Student: The target is the phosphocarrier protein HPr from Sporomusaceae.

Target sequence: MELNLEIQNRAGLHARPAAMFSQKSNAFKSNIMIYKDGKSANAKSIISVMGLGVKKGDILLVKIDGSDAAEAGTALQKIVDEKFGEE

Starting binder sequence: SKEEEKILKLLLDDMFEQIHEVLDRFGIISKELAKKVFERALKIYKKIVEEKKKVSEKEIEKFFKDLDEIVEEVKDVKPRLVRTIEKVKKAIID

The two are predicted to dock like this:
């Protein structure tokens, strides 16, 4: 399963947003990989997510493989759309 | 070594998760201190793992000072986080 997420929060995927993205990803059994500009990261690792340097306006390709992939995709889309509860 | 790099990654992720929980649940660590710790840890991690370089003493001292501020805030309530921070410090020095 694949989806594209446009990062909308001012801060991007740093610190707290990265922790939230990773924590949500860890709630699912699926393998979740994220991609930006030819770099990849395991979504379940906070430091790997931060390492991509994702900023507001970036489009993040998410590849989800597993039995709960649809649920994972919906949950990740939701927190991104909600801007991780930030501006 | 690759094994040491994997251990450092796991320790840093464990530390980040615990700091995030403390920040969200108790509000006893400032958002600015947490952000500074996350960003400096990432910089150190990249230098060790991606660049395969030693981290300067000044960079280590700044990071450990920030970690010590967290320890002072949580030592009476979150002893597991204190132990994780000590493991992180040891892994960086080694």
């Amino acid at each position: 399963m694949e989806l594209n997420l446009e990062i909308q929060n001012r801060a991007g995927l740093h610190a707290r947003p990265a922790a939230m993205f990773s924590q949500k990803s860890n709630a699912f059994k699926s393998n979740i990989m994220i991609y930006k500009d030819g770099k990849s990261a395991n979504a379940k690792s906070i430091i790997s997510v931060m390492g991509l340097g994702v900023k507001k306006g970036d489009i993040l390709l998410v590849k989800i493989d597993g039995s709960d992939a649809a649920e994972a995709g919906t949950a990740l889309q939701k927190i991104v759309d909600e801007k991780f509860g930030e501006e | 070594s690759k094994e040491e790099e994997k251990i450092l990654k796991l320790l840093l992720d464990d530390m980040f998760e615990q700091i995030h929980e403390v920040l969200d649940r108790f509000g006893i660590i400032s958002k600015e201190l947490a952000k500074k710790v996350f960003e400096r840890a990432l910089k150190i991690y990249k230098k060790i793992v991606e660049e395969k370089k030693k981290v300067s003493e000044k960079e280590i001292e700044k990071f450990f000072k920030d970690l010590d501020e967290i320890v002072e805030e949580v030592k009476d309530v979150k002893p597991r986080l204190v132990r994780t921070i000590e493991k992180v410090k040891k892994a960086i020095i080694d």

All structures and binding effects here are predicted by computation, not measured.

Is the binder substitution F16A harmful or helpful?

Tutor: Neither, apparently: predicted binding is about the same. F16, on the binder's first helix, rests against the target's I46 and I47. Alanine reaches only I46, while binder D13 picks up contact with I47, so the aromatic ring seems dispensable. The starting design remains the reference, the best design so far, on which each mutant is built.

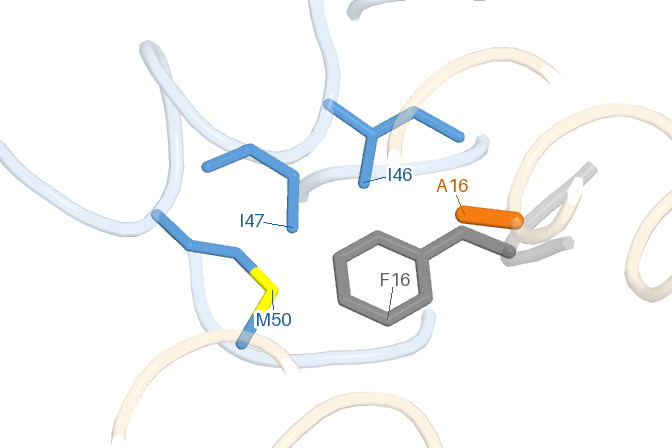
F16A beside target I46, I47 and M50, with the old side chain gray, the new one orange and target residues blue. Only one of the repeated predictions is pictured each time, with dashes for its possible hydrogen bonds; a bond that most other predictions lack is treated as absent in the text.

Student: Would D13T/F38L/L42K hurt how this binder sticks to the target?

Tutor: Yes, it's predicted to hurt badly. Binder D13 hydrogen-bonds to the target's S45 and the backbone of I46 and I47. On the binder's second helix, F38 meets target A15 and M50, and L42 covers target I47, M50 and G51. The mutant has no reliable placement. Both polar and hydrophobic contacts may suffer, but no single substitution can be blamed.

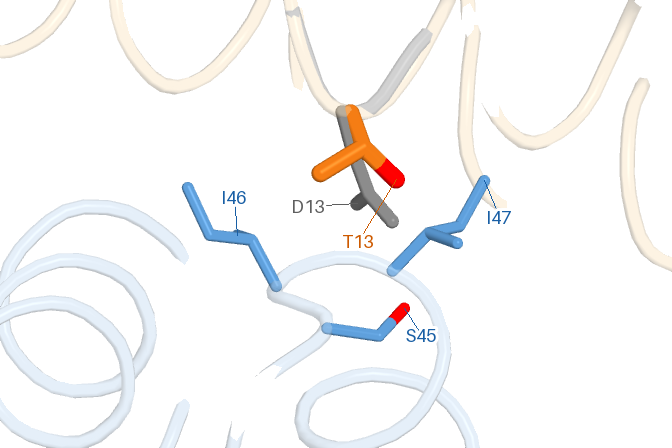
D13T overlaid on the reference pose, with target S45, I46 and I47.

Student: Is the L12Y mutant worse at binding than the reference?

Tutor: Yes, it's predicted to be worse. L12, on the binder's first helix, lies against target I47, and with tyrosine the binding arrangement becomes uncertain. A larger ring with a polar tip may fit that isoleucine less well.

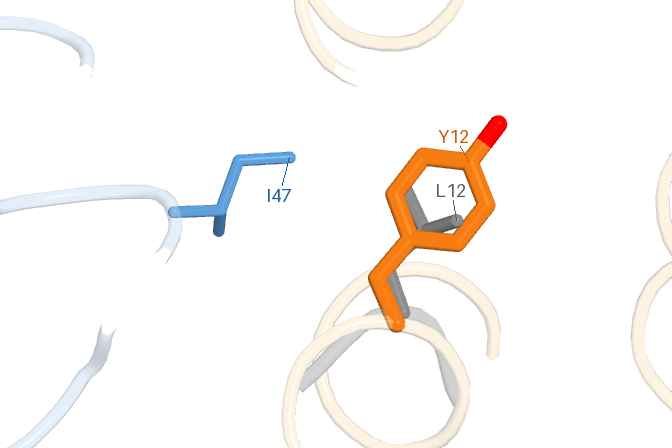
L12Y next to target I47.

Student: Does L42E harm or help?

Tutor: It harms predicted binding. The binder's leucine covers a nonpolar patch formed by target I47, M50 and G51. The mutant's contacts are unclear, but a charged glutamate would probably have to shed water there with little in return.

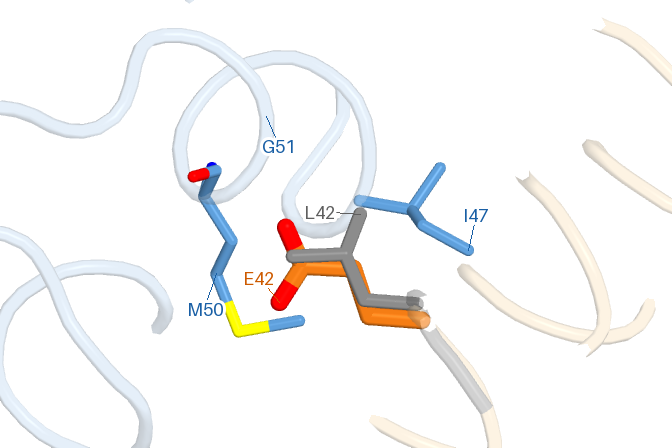
L42E with target I47, M50 and G51.

Student: Would K9L weaken the binder's hold?

Tutor: Yes, a large loss is predicted. K9, on the binder's first helix, donates a hydrogen bond to target S48, which a leucine side chain cannot do. No dependable complex emerges, so that missing bond is only a likely explanation.

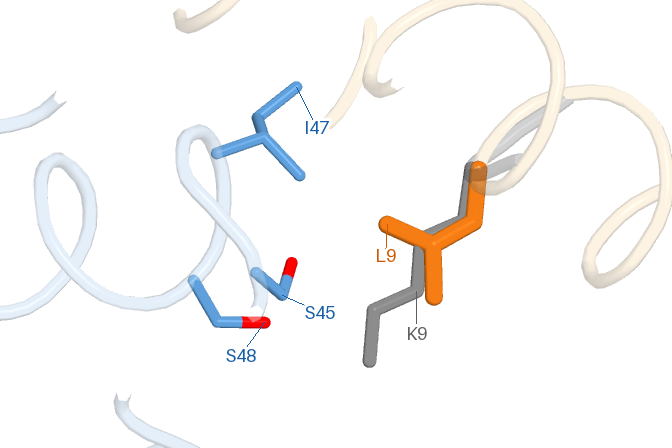
K9L overlaid on the reference pose, with target S45, I47 and S48.

Student: Does F38E bind less well than the reference?

Tutor: Yes, its modelled binding is weaker. The binder's phenylalanine offers a broad hydrophobic face to target A15 and M50. Where the mutant sits is uncertain, but a carboxylate is presumably a poor partner for those nonpolar side chains.

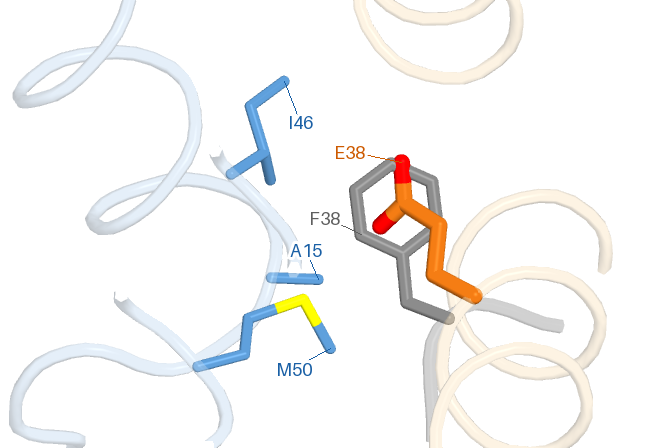
F38E near target A15, I46 and M50.

Student: Is L12Q harmful or helpful?

Tutor: Very harmful, the predictions say. Glutamine puts a polar amide where the binder's leucine meets target I47, and the mutant cannot be placed with confidence. Since tyrosine also loses ground, this position seems to prefer a nonpolar side chain of moderate size.

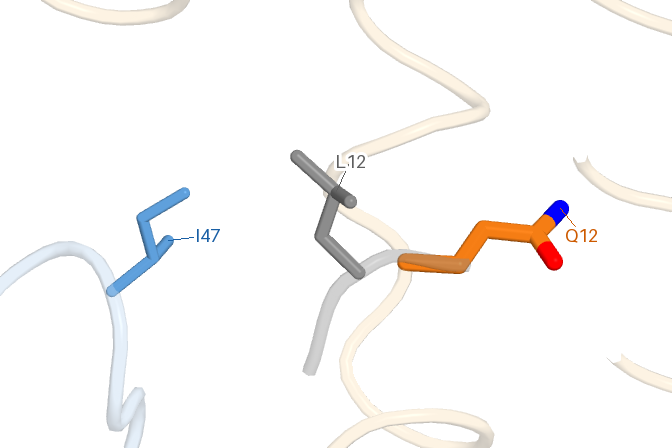
L12Q overlaid on the reference pose, beside target I47.

Student: Would L23A hurt binding?

Tutor: No, it's predicted to help a great deal, actually. Neither leucine nor alanine at this position on the binder's first helix keeps contact with the target. Elsewhere, binder D24 now packs against its salt-bridge partner, target R16, and binder K31 comes near that arginine, bringing two positive charges together. A smaller side chain may let this region settle differently, but the contacts don't explain so large a gain. The L23A mutant becomes the reference.

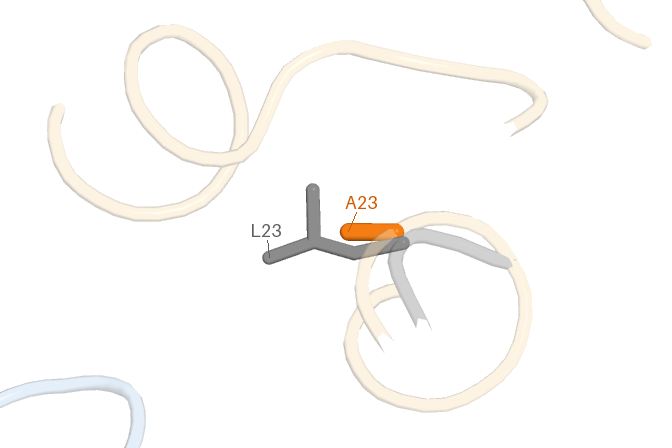
The L23A substitution in the binder.

Student: Is F38W worse at binding than this reference?

Tutor: Yes, far worse in the prediction. Tryptophan is aromatic, like the phenylalanine lying against target A15 and M50, yet the mutant finds no convincing position. Its double ring may be too bulky. Together with F38E, this suggests that both size and hydrophobicity matter here.

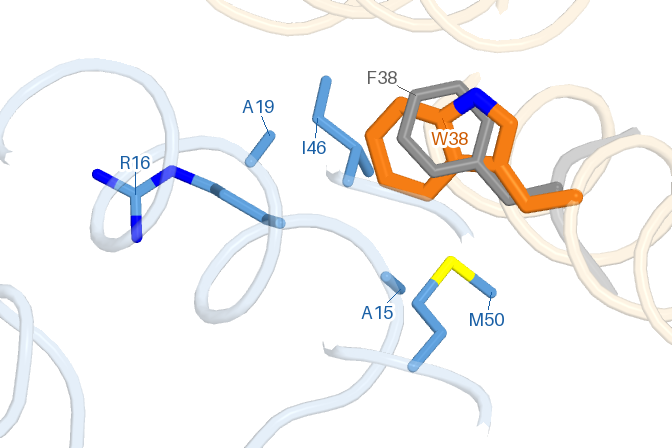
F38W among target A15, R16, A19, I46 and M50.

Student: Is E17R/K31E/A34I harmful or helpful?

Tutor: Helpful, going by predicted binding. On the binder's second helix, K31E replaces a positive charge near target R16 with a glutamate that lies against it and forms a salt bridge. I34 also reaches R16, where alanine has no lasting target contact. Position 17, on the first helix, only grazes target I46 with either side chain.

Binder H20 gains packing and a hydrogen bond with target R16, and binder F16 reaches target M50. Meanwhile, binder D24 and K35 lose their packing against target R16 and A15, respectively. A better setting for the arginine is a plausible cause, though the substitutions come together and none can take sole credit. All three enter the reference.

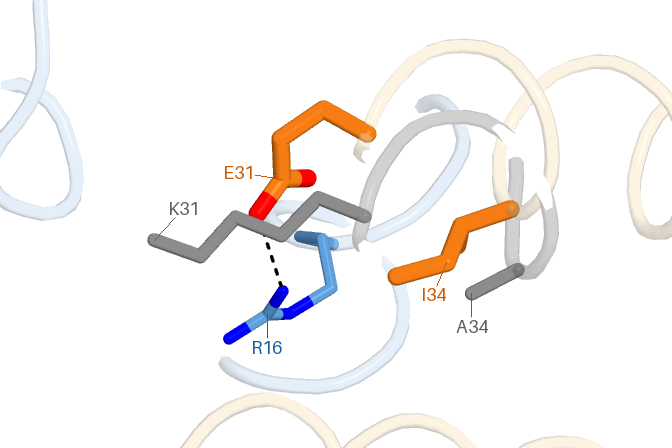
K31E and A34I around target R16.

Student: Would K46Q hurt how the binder sticks?

Tutor: No, likely no real effect on computed binding. K46, on the binder's second helix, touches target G51 and hydrogen-bonds to its backbone, but also sits near the target's positive K39. Glutamine only brushes G51, and binder H20 adds a backbone hydrogen bond with target R16. Relief from repulsion may offset the lost contacts. The reference keeps K46.

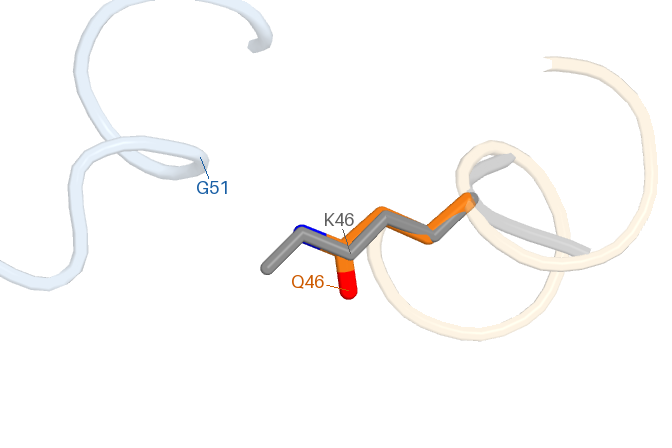
K46Q beside target G51.

Student: Is the F16W mutant a weaker binder than the reference?

Tutor: Yes, it's expected to be much weaker. In the reference, binder F16 fits against target I46, I47 and M50, while with tryptophan the docking is unresolved. Alanine is tolerated in the starting design, so this spot seems to accept a smaller side chain more readily than a larger one.

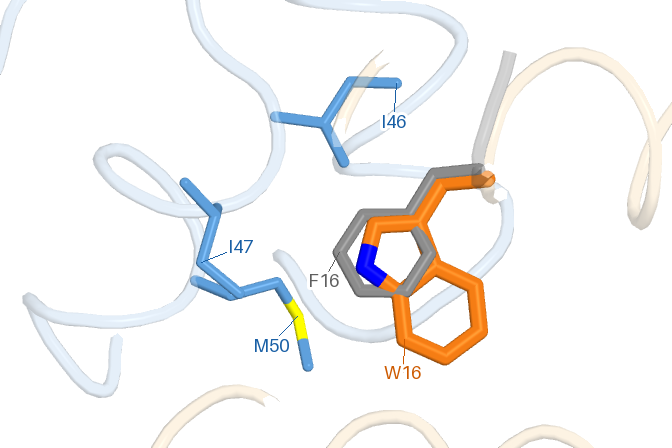
F16W with target I46, I47 and M50.

Student: Does F16V/D24W/K46S harm or help?

Tutor: It harms predicted binding severely. Binder V16 keeps contact with target I46 and I47 but misses M50. W24 only skims target R16, giving up aspartate's salt bridge, and S46 loses lysine's hold on target G51.

Binder H20 and I34 also stop packing against R16, and H20 trades its hydrogen bond to that arginine for one to target Q23. New contacts from binder D13 to target I47 and binder F38 to target I46 evidently don't compensate. Disruption around R16 may matter, but the three effects cannot be separated.

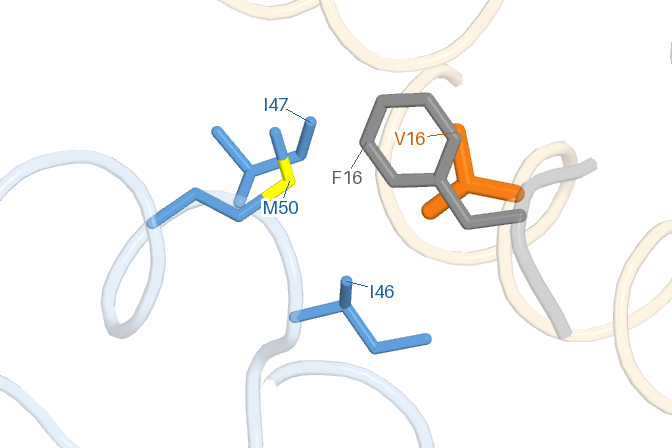
F16V with target I46, I47 and M50.

Student: Would F16L hurt binding?

Tutor: No, it's expected to help, actually. Leucine keeps the binder against target I46 and I47 while letting go of M50. Binder D13 gains packing with target I47, and binder F38 with target A19 and I46, although binder D24 loses its salt bridge to target R16. Leucine may strike a balance, covering both isoleucines, unlike alanine, while leaving its neighbours more room than a ring does. F16L joins the reference.

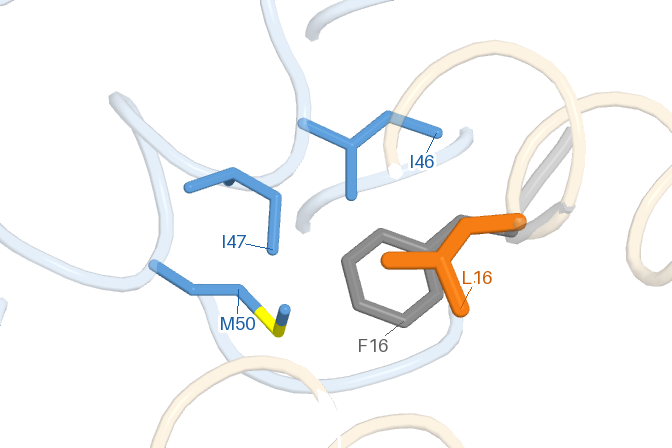
F16L with target I46, I47 and M50.

Student: Is L16K/R17T/A23L worse at binding than the reference?

Tutor: Yes, it's predicted to be far worse. L16K puts a charge where the binder meets target I46 and I47, R17T alters a marginal contact with I46, and A23L reverses a favourable substitution at a position now just within reach of target R16. The charge and the restored bulk are reasonable suspects, but there is no trustworthy structure, and the substitutions come as a group.

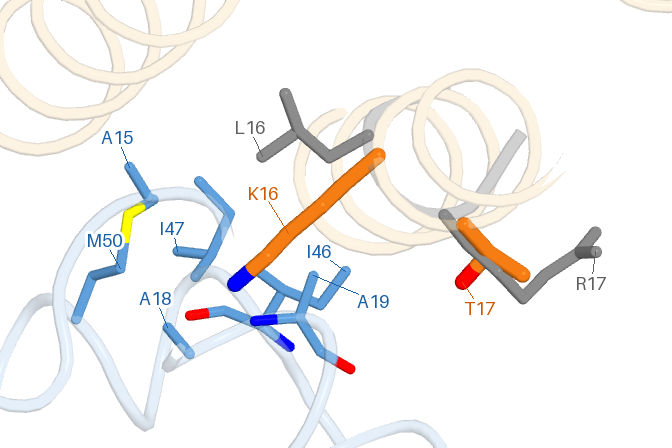
L16K and R17T overlaid on the reference pose, with target residues including I46, I47 and M50.

Student: Is R17E harmful or helpful?

Tutor: Neither, apparently: modelled binding is comparable. Both side chains make only glancing contact with target I46, so charge at this binder position seems unimportant. That suggests the gain from E17R/K31E/A34I comes mainly from K31E, A34I or both. The reference keeps R17.

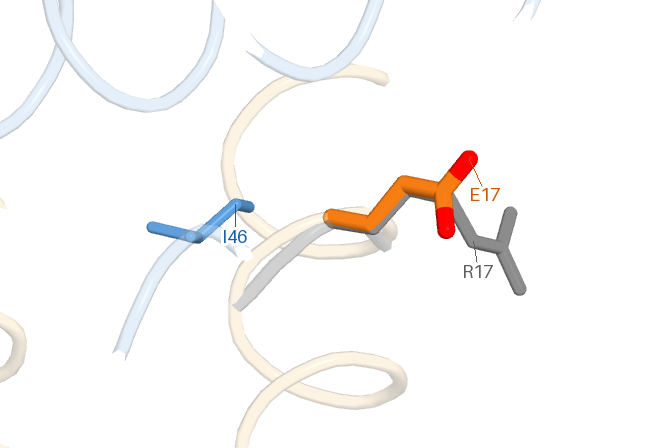
R17E near target I46.

Student: Would D13I hurt the binder's grip?

Tutor: Yes, it's predicted to hurt greatly. Binder D13 nestles against target S45 and I47, hydrogen-bonding to S45 and to the backbone of I46 and I47. Aspartate suits the exposed backbone amides at the start of a helix, as here, whereas an isoleucine side chain cannot accept hydrogen bonds. That probably explains the loss, though the mutant's placement is uncertain.

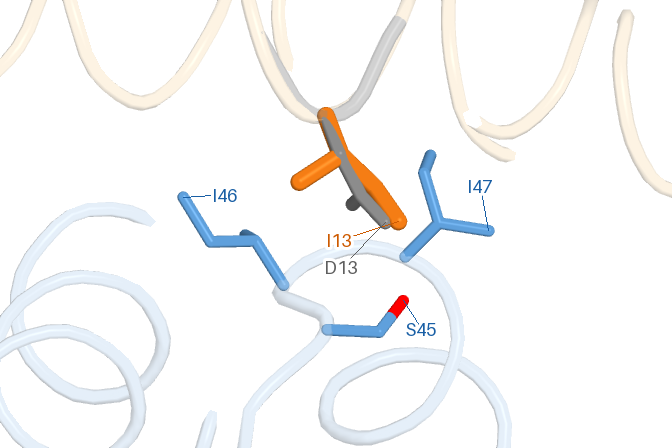
D13I overlaid on the reference pose, with target S45, I46 and I47.

Student: Which design comes out best overall?

Tutor: The one carrying F16L/E17R/L23A/K31E/A34I. It is predicted to bind far better than the start, and its interface is modelled with confidence.

Its sequence is: SKEEEKILKLLLDDMLRQIHEVADRFGIISEELIKKVFERALKIYKKIVEEKKKVSEKEIEKFFKDLDEIVEEVKDVKPRLVRTIEKVKKAIID

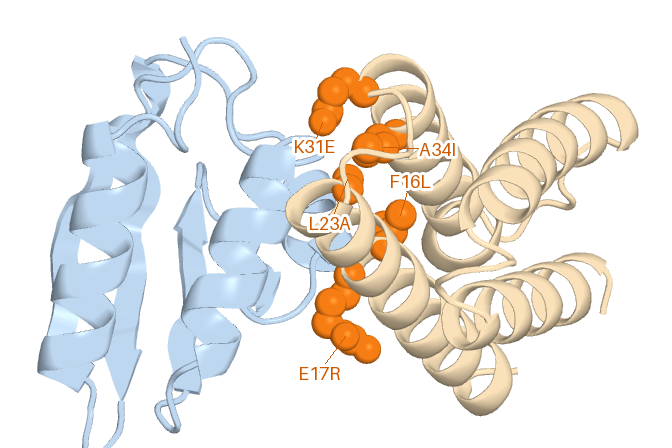
The whole final complex, with the target pale blue, the binder pale orange and side chains that differ from the start as orange spheres.

Student: So what does this target want from a binder?

Tutor: The predictions favor well-fitted hydrophobic side chains over the target's nonpolar face. Binder L12 and L16 cover target I47, with L16 also on I46. Binder F38 spans target A15, A19, I46 and M50, and binder L42 meets M50 and G51. Binder Y45 also lies against I47, though no mutant tests it.

Beside that face, they favor polar anchors: binder D13 for target S45 and the adjoining backbone, and binder K9 for target S48. Around target R16, the favored binder supplies a negative charge from E31, hydrophobic contact from I34 and hydrogen bonds from H20, with a small alanine at position 23. Binder position 17 tolerates either charge, and position 46 accepts glutamine.

The predictions argue against tryptophan at binder positions 16 and 38, glutamate at 38 and 42, glutamine or tyrosine at 12, leucine at 23, and trading the hydrogen bonds of K9 or D13 for hydrophobic side chains.